# Designing a minibinder against a MarR family regulator

The target is a MarR family winged helix-turn-helix transcriptional regulator from Desulfovibrionaceae.

Target sequence: MLKARDSLGYLSYKTSRVISNALAAKFAENGINVTVEQWRVLMPLSKVDGLPQGRIGEVLMQEKTGISRLVAGLERHGYVRRESDPQDRRLKRLFITDAGRELVERTIVLMHEVNDVVEQGIAPERLASAKEVMHKVLENLLGHPDPAVACSQEQPCDKEDD

Starting binder: SKADLSILLNGDPEDAAKALIALSKELDEARKKGDFSGIGFTADDVRAALEKAKELVRDGAITLEEFNKADDELQYFLKYGVPQ

Predicted structure:
Amino acid sequence: MLKARDSLGYLSYKTSRVISNALAAKFAENGINVTVEQWRVLMPLSKVDGLPQGRIGEVLMQEKTGISRLVAGLERHGYVRRESDPQDRRLKRLFITDAGRELVERTIVLMHEVNDVVEQGIAPERLASAKEVMHKVLENLLGHPDPAVACSQEQPCDKEDD
Amino acid sequence: SKADLSILLNGDPEDAAKALIALSKELDEARKKGDFSGIGFTADDVRAALEKAKELVRDGAITLEEFNKADDELQYFLKYGVPQ
Repeated sequence: MLKARDSLGYLSYKTSRVISNALAAKFAENGINVTVEQWRVLMPLSKVDGLPQGRIGEVLMQEKTGISRLVAGLERHGYVRRESDPQDRRLKRLFITDAGRELVERTIVLMHEVNDVVEQGIAPERLASAKEVMHKVLENLLGHPDPAVACSQEQPCDKEDD
Repeated sequence: SKADLSILLNGDPEDAAKALIALSKELDEARKKGDFSGIGFTADDVRAALEKAKELVRDGAITLEEFNKADDELQYFLKYGVPQ
């Protein structure tokens, strides 16, 4: 009989919260002035500038108002600037600043330190298998396509309102 | 494959997206085997593919998740797979 505390859903929830709390504590110890949620918005922008705000919200599974508030916080700190798309003023594109890039460089080191603790004592092949299981679970529930993929097929849900 | 690279760099966005996904899968398979000798991409090829992948995700032709997968595979190949 599956007990609720042993279910994949409960374990995933608790694991995610504990890891996020560990990262937040690491940020606080090192004077990092963004939340983990804000940091997760900033990280994709370090790889690709000019991403639509809605694209990031889809990956993070954030509602429009939630992603907009996170971005506003990053703007106030000077880590991100936001521009309307010249061809569609409802589409907001996000750009990381030099200060944001410096913050990412510092926080990547901290993220790796936390990840070392997370993975301690676990064989690499077991980690790979666990990640594959989690990906399959996501696929089962999302039904392919991913909500982000469906939105990228130019459905109305990828339009941003401010 | 070199054919997929050409489609990625020169094709329309839909074909380029499919080519990128195919390239990512090819690189993943080579990495798992520990043998990149059959790939034949230069560092310049990889850098061009990375820039194209960024364009595709900006324009919505691929998801951010697909971009991240491709980026990981291309960066790994750039570091460990390119001769030199």

All structures and outcomes here come from structure prediction rather than measurement, so real binding may differ.

## Variant 1

Glu65His and Phe67Met alter the binder's fourth helix, where Glu65 lies near the like-charged target Asp146 and Phe67 rests against target Lys47 and Val48. The modelled interface deteriorates relative to the starting design, which remains the incumbent. No reliable placement emerges for the binder. Losing the aromatic ring may cost more than relieving the repulsion gains.

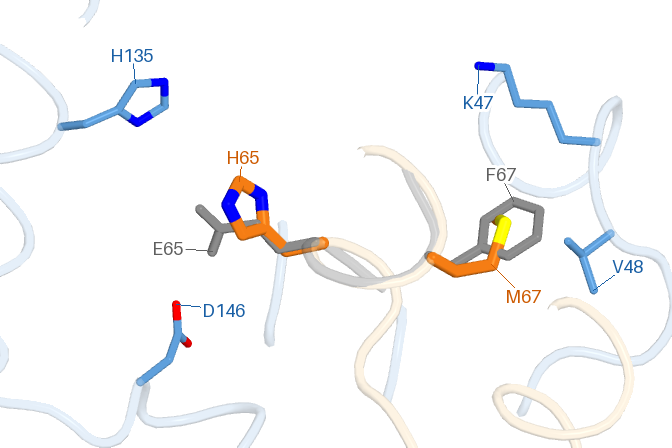
Glu65His and Phe67Met overlaid on the earlier pose, with old side chains gray, new ones orange, and target Lys47, Val48, His135 and Asp146 blue. Dashes in these pictures mark polar contacts in a single prediction; the discussion ignores those that don't recur across predictions.

## Variant 2

Here the replacements are Glu65Asp, Asn68Met, Asp71Tyr and Phe77Ala, all in helix 4. Glu65 neighbours target Asp146, Asn68 grazes target Lys47, Asp71 forms a salt bridge with that lysine, and Phe77 has no lasting contact.

The variant is superior by the score and becomes the incumbent. In a shifted pose, Met68 lies against target Pro44 and Lys47, and Tyr71 also covers Lys47. Asp65 meets target Pro147 while staying near Asp146, and Ala77 remains uninvolved. Lysine's long aliphatic stem suits nonpolar partners, so added packing plausibly helps, though no single replacement can take the credit.

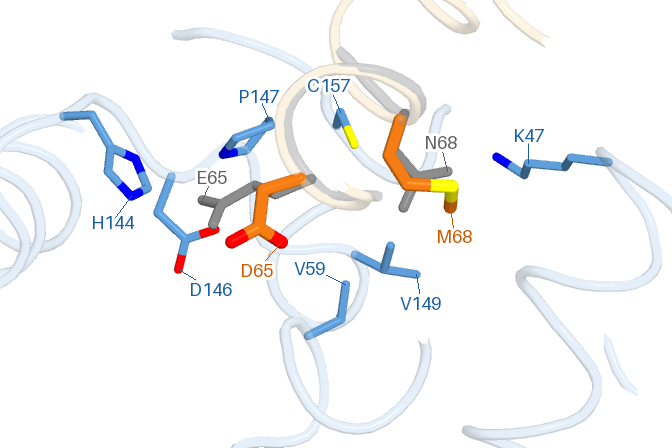
Glu65Asp and Asn68Met, with the old binder overlaid on the new pose, near target Lys47, Asp146 and Pro147.

## Variant 3

Asp28Phe changes a noncontacting position in helix 2, alongside Lys69Arg, Tyr71Met and Asp72Asn in helix 4. Lys69 touches target Pro147, Tyr71 covers target Lys47, and Asp72 pairs with Lys47's charge while touching target Cys157.

These replacements are expected to reduce affinity and are dropped. The pose moves: Arg69 keeps Pro147, but Met71 only brushes Lys47, and neither Asn72 nor Phe28 engages the target. Binder Ile62 also loses its backbone hydrogen bond to target Arg55. Weakening both packing and charge pairing around Lys47 is a likely cause.

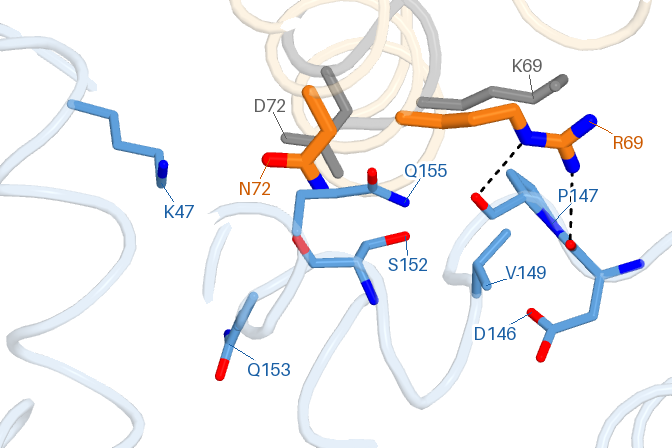
Lys69Arg and Asp72Asn near target Lys47, Asp146 and Pro147.

## Variant 4

Arg58Leu in helix 3 is paired with Glu66Pro in helix 4. Arg58 rests on target Val48, hydrogen-bonds to the backbone of target Asp49, and bonds through its own backbone to target Arg93. Glu66 makes no stable contact.

The modelled interface deteriorates sharply, and the incumbent stays. The binder has no dependable pose to inspect. Leucine cannot supply arginine's side-chain hydrogen bond and proline restricts the backbone, but whether either explains the result is unclear.

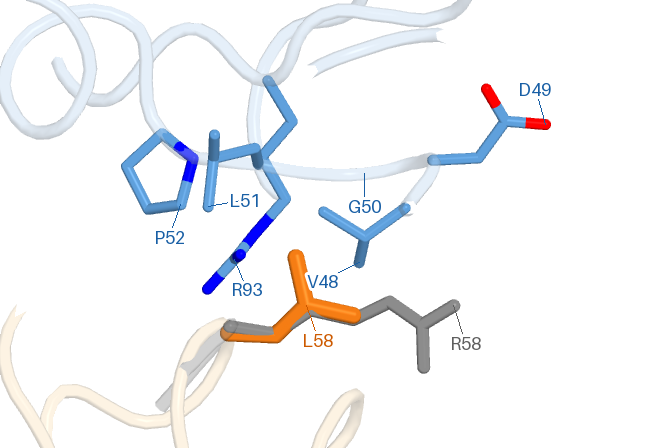
Arg58Leu overlaid on the earlier pose, near target Val48, Asp49 and Arg93.

## Variant 5

Lys54Glu, Arg58Val, Leu64Gln and Tyr71Glu span helices 3 and 4. Lys54 and Arg58 both touch target Val48, with Arg58 also bonding to target Asp49 and Arg93. Leu64 nestles among target Pro44, Leu51, Ile56 and Val59, its backbone bonded to target Glu58, and Tyr71 covers target Lys47.

By the score this variant is far inferior, and it is discarded. Its placement is uncertain. Putting polar glutamine into so hydrophobic a patch is one plausible cause among several.

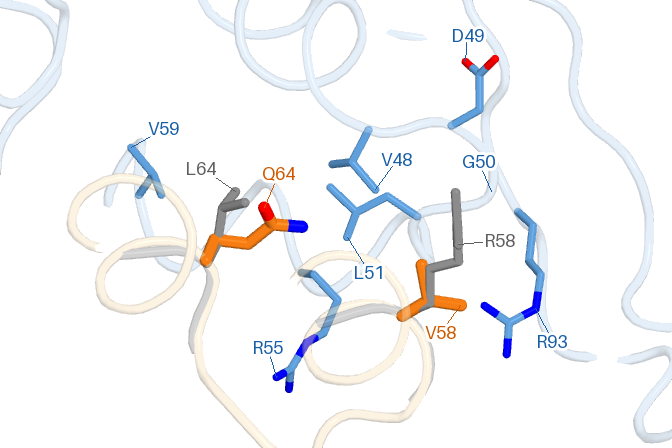
Leu64Gln and Arg58Val overlaid on the earlier pose, near target Val48, Leu51 and Val59.

## Variant 6

Asp12Ser, in a loop, accompanies Glu66Pro and Lys69His in helix 4. Of the old residues, only Lys69 has a persistent contact, with target Pro147.

The modelled interface improves, making this the incumbent. As the pose adjusts, Pro66 takes over Pro147, while His69 and Ser12 have no regular partner. Binder Asp65 gains target Ala148, and binder Arg58 loses its bond to target Arg93. Proline is often tolerated in a helix's first turn and offers a nonpolar ring, but its presence in variant 4 suggests that any benefit depends on context.

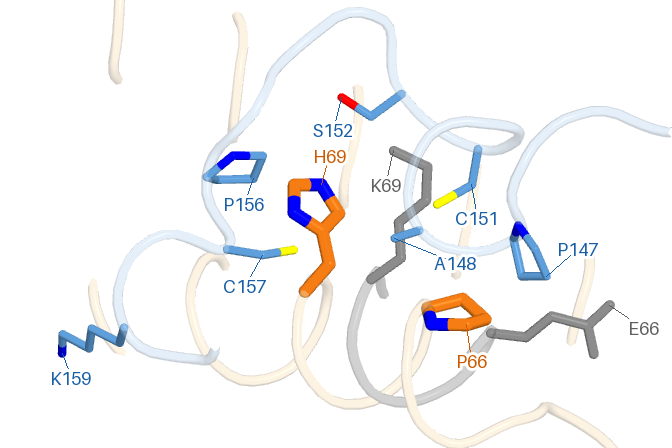
Lys69His and Glu66Pro near target Pro147 and Ala148.

## Variant 7

Ile21Val and Asp28Gly in helix 2 join Leu64Pro and Asp72Glu in helix 4. In the incumbent, Ile21 touches target Cys151, Asp28 hydrogen-bonds to target Ser152, Leu64 sits against target Leu51 and Val59, and Asp72 forms a salt bridge with target Lys47.

A large reduction in affinity is predicted, so the incumbent stands. The model cannot place this binder with confidence. Proline probably lacks leucine's reach into the hydrophobic patch, and glycine may also loosen helix 2.

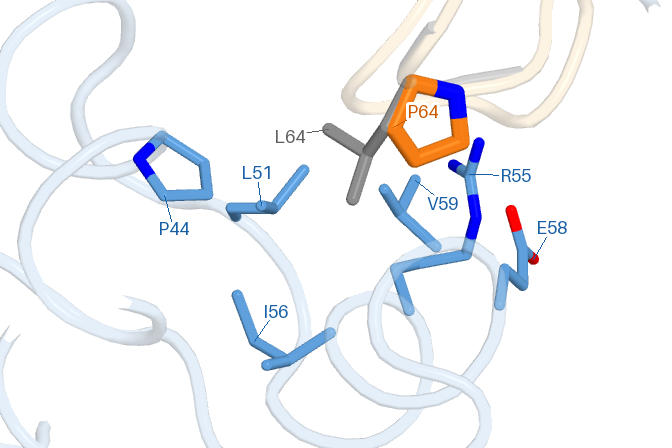
Leu64Pro overlaid on the earlier pose, near target Pro44, Leu51, Ile56 and Val59.

## Variant 8

Arg58Leu returns, now with Ala61Lys in the loop after helix 3. Arg58 touches target Val48 and Gly50 and bonds to the target's Asp49 backbone, whereas Ala61 has no settled contact.

This pair is expected to enhance affinity and is carried forward. Leu58 lies against target Val48 and Leu51, and Lys61 skims target Ala148 and Val149. In the altered pose, binder Leu64 adds target Arg55 and Glu58, and binder Met68 adds target Met43. Binder Asp65 and Pro66 give up their packing against the target's Pro147 loop.

Broader nonpolar packing may outweigh the lost hydrogen bond. Notably, both replacements from variant 4 are now in the incumbent, so the surrounding sequence appears to matter.

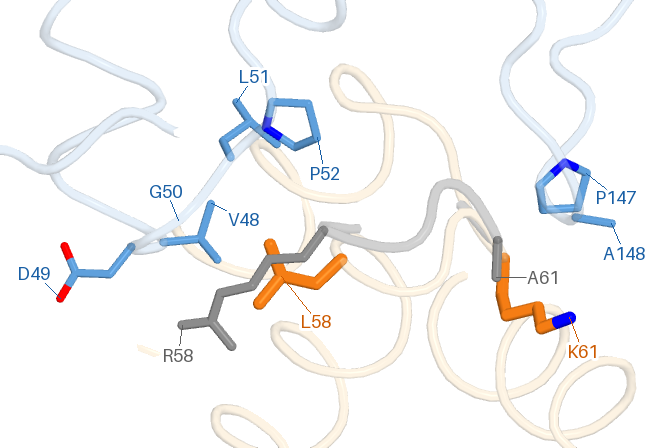
Arg58Leu and Ala61Lys near target Val48, Leu51 and Ala148.

## Variant 9

Lys25Asp in helix 2 and Gly40Arg in a loop replace residues without stable target contacts. The modelled interface is essentially unchanged in quality, and the incumbent is kept. Although the pose moves, neither new residue engages the target, which probably explains why these charge changes matter little.

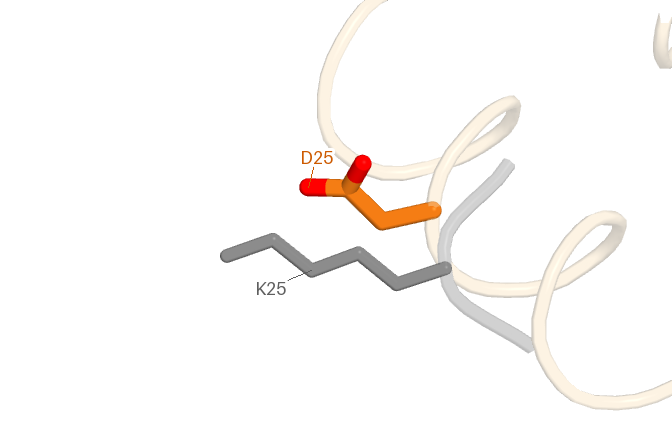
Lys25Asp, with no target residue close enough to draw.

## Variant 10

Lys61Val, Ile62Trp and Leu64Gln cover the entry into helix 4. Lys61 skims target Ala148 and Val149, and Ile62 bonds through its backbone to target Arg55. Leu64 touches target Leu51, Arg55, Glu58 and Val59, with a backbone bond to Glu58.

The variant proves far inferior by the score and is set aside. No trustworthy pose results. As in variant 5, glutamine may suit the hydrophobic site poorly, although bulky tryptophan could also disturb the loop.

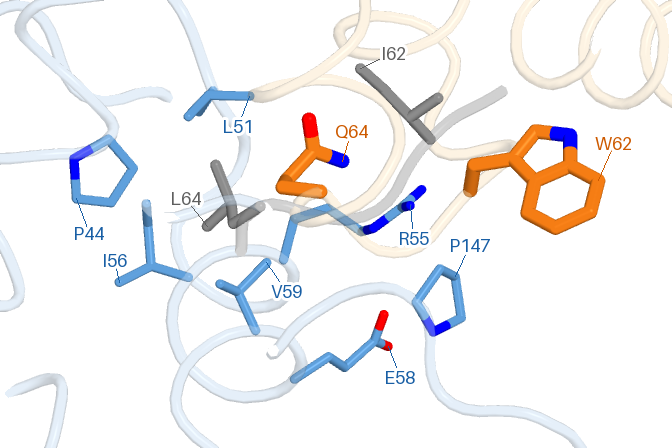
Leu64Gln and Ile62Trp near target Leu51, Arg55, Glu58 and Val59.

## Variant 11

Lys61Met and Thr63Tyr alter the same loop, with Phe67Tyr and Met68Val in helix 4. Lys61 grazes target Ala148 and Val149, and Thr63 touches target Ala150. Phe67 rests on target Lys47 and Val48, and Met68 spans target Met43, Pro44 and Lys47.

The modelled interface deteriorates markedly, leaving the incumbent in place. Tyr63 spreads over target Glu58, Ala148 through Cys151, and Cys157, bonding backbone to backbone with Val149. Met61 brushes target Ala150 and Cys151, Tyr67 adds a bond to the target's Lys47 backbone, and binder Asp65 regains target Pro147.

However, Val68 reaches only Lys47, binder Val57 loses target Val48, and binder Leu64 loses packing against target Arg55 and Glu58. Contacts with the target's tail seem a poor exchange for this central packing.

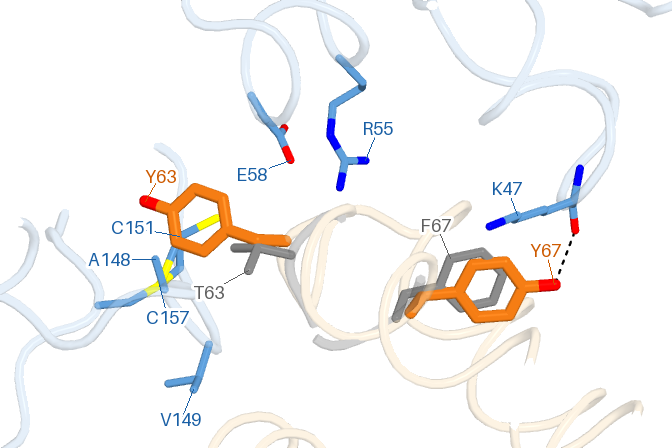
Thr63Tyr and Phe67Tyr near target Lys47, Glu58, Ala148 and Val149.

## Variant 12

Ala3Ser in helix 1 and Lys33Ser in helix 2 affect positions that do not engage the target. The variant is comparable by the score, so the incumbent remains. The pose shifts, but neither serine finds a partner, consistent with both sites lying outside the interface.

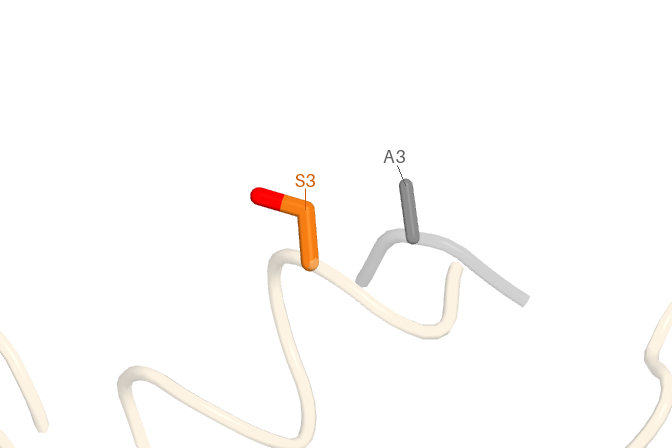
Ala3Ser, with no target residue near enough to show.

## Variant 13

Ala17Glu, Lys54Arg and Tyr71Ile fall in helices 2, 3 and 4. Ala17 has no regular contact, Lys54 leans on target Val48, and Tyr71 covers target Lys47.

Affinity is expected to fall substantially, and the variant is dropped. In a changed pose, Arg54 trades Val48 for a hydrogen bond to the Lys47 backbone. Ile71 still touches Lys47, Glu17 stays uninvolved, and binder Pro66 regains target Pro147. Lost Val48 packing and a smaller cover for Lys47 may both contribute.

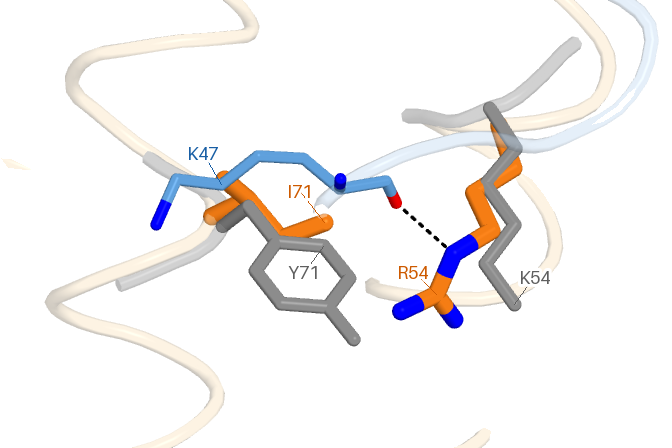
Lys54Arg and Tyr71Ile, with the old binder overlaid on the new pose, beside target Lys47.

## Variant 14

Lys25Asp and Asp28Glu replace helix 2 residues that currently lack stable target contacts. Predicted affinity holds about level, and the incumbent is retained. Neither new side chain engages the target. Binder Pro66 touches target Pro147 again, apparently to little effect.

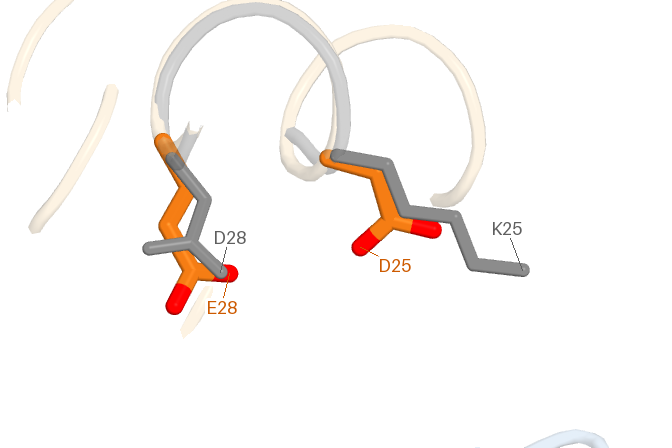
Lys25Asp and Asp28Glu, with no target residue within drawing range.

## Variant 15

Ala3Ser and Gly40Arg are now combined, at helix 1 and loop positions with no lasting target contact. The modelled interface neither improves nor deteriorates appreciably, so the incumbent stays. The pose moves, yet both residues remain without partners, as in variants 9 and 12.

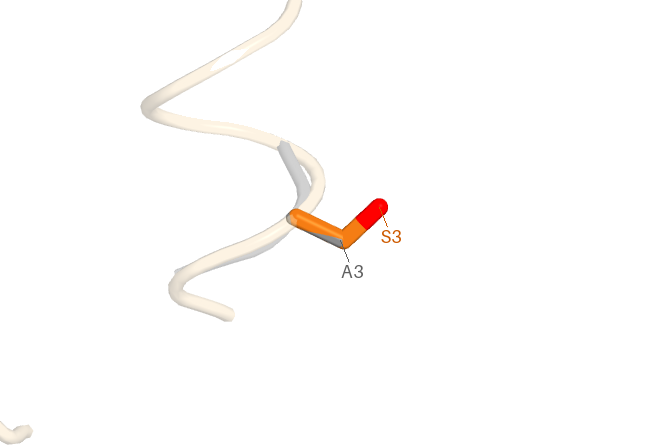
Ala3Ser, with the old binder overlaid on the new pose and no target residue close enough to draw.

## Variant 16

Phe67Tyr and Tyr71Glu alter helix 4, where both old rings lie against target Lys47 and Phe67 also touches target Val48. The result is inferior by the score and is not kept.

Tyr67 preserves those contacts and bonds to the Lys47 backbone, while Glu71 both touches Lys47 and forms a salt bridge with it. The pose shifts, though, and binder Lys54 loses Val48. The new polar bonds may not repay the cost of shedding water and losing packing.

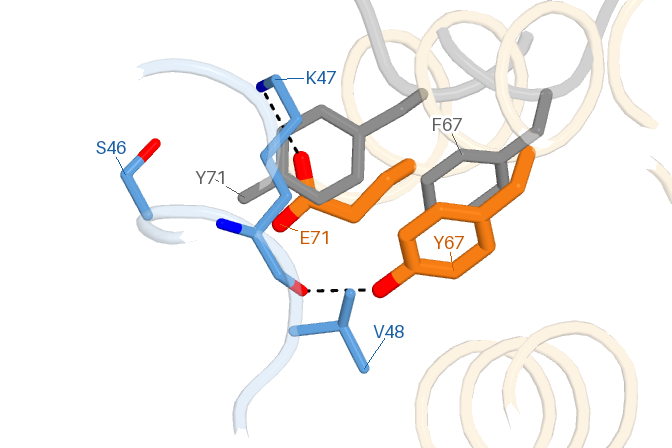
Phe67Tyr and Tyr71Glu near target Ser46, Lys47 and Val48.

## Variant 17

Thr63Arg replaces the loop residue touching target Ala150, and Phe67Thr the helix 4 ring resting on target Lys47 and Val48. The modelled interface deteriorates severely, and the incumbent stands.

Arg63 hydrogen-bonds to the backbone of target Gln155 and Pro156, but Thr67 makes no sustained contact. Binder Val57 loses Val48, and binder Leu64 loses packing against target Arg55 and Glu58. Threonine is probably too small to stand in for the ring. The same losses at binder positions 57 and 64 occur in variant 11, so enlarging position 63 may also unseat the binder.

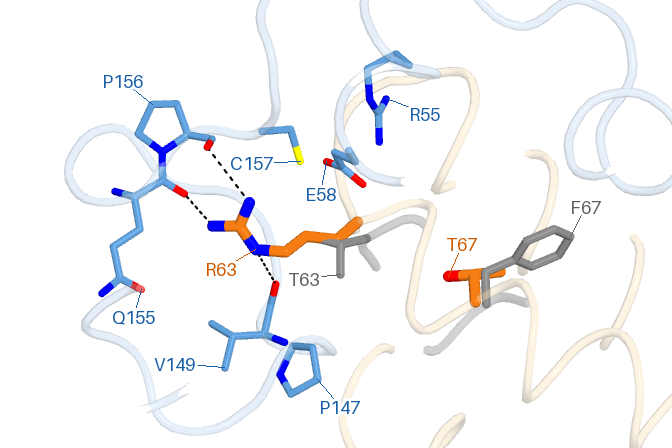
Thr63Arg and Phe67Thr near target Arg55, Glu58, Gln155 and Pro156.

## The final design

The best design overall is variant 8, which is far superior to the start by the score and has a confidently predicted interface. It carries Asp12Ser, Arg58Leu, Ala61Lys, Glu65Asp, Glu66Pro, Asn68Met, Lys69His, Asp71Tyr and Phe77Ala.

Final binder: SKADLSILLNGSPEDAAKALIALSKELDEARKKGDFSGIGFTADDVRAALEKAKELVLDGKITLDPFMHAYDELQYALKYGVPQ

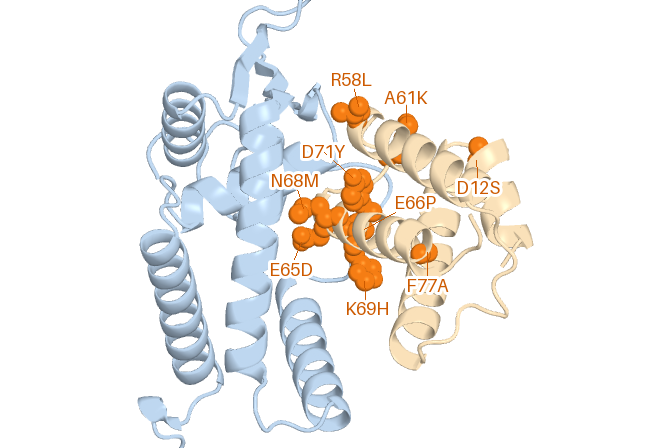
The final complex, with the target pale blue, the binder pale orange, and side chains that differ from the start as orange spheres.

## What this target wants from a binder

The predictions favor nonpolar packing from binder helices 3 and 4, although replacements made in groups leave individual contributions uncertain. Binder Val57, Leu58 and Lys54, probably through its stem, cover target Val48, with Leu58 also reaching target Leu51. Binder Leu64 supplies a branched hydrophobic side chain against target Leu51 and Val59. Backbone hydrogen bonds link binder Val57 and Ile62 to target Arg55, and Leu64 to target Glu58.

Around target Lys47, the favored binder has phenylalanine at 67, tyrosine at 71, an acidic aspartate at 72, and a long, flexible methionine at 68 that extends to target Met43 and Pro44.

The predictions argue against glutamine or proline at binder position 64, replacing either aromatic ring, shortening Met68, or enlarging Thr63. Extra hydrogen bonds and contacts with the target's tail do not appear to compensate for lost central packing, while the tested changes confined to noncontacting binder positions 3, 25, 28, 33 and 40 make little predicted difference.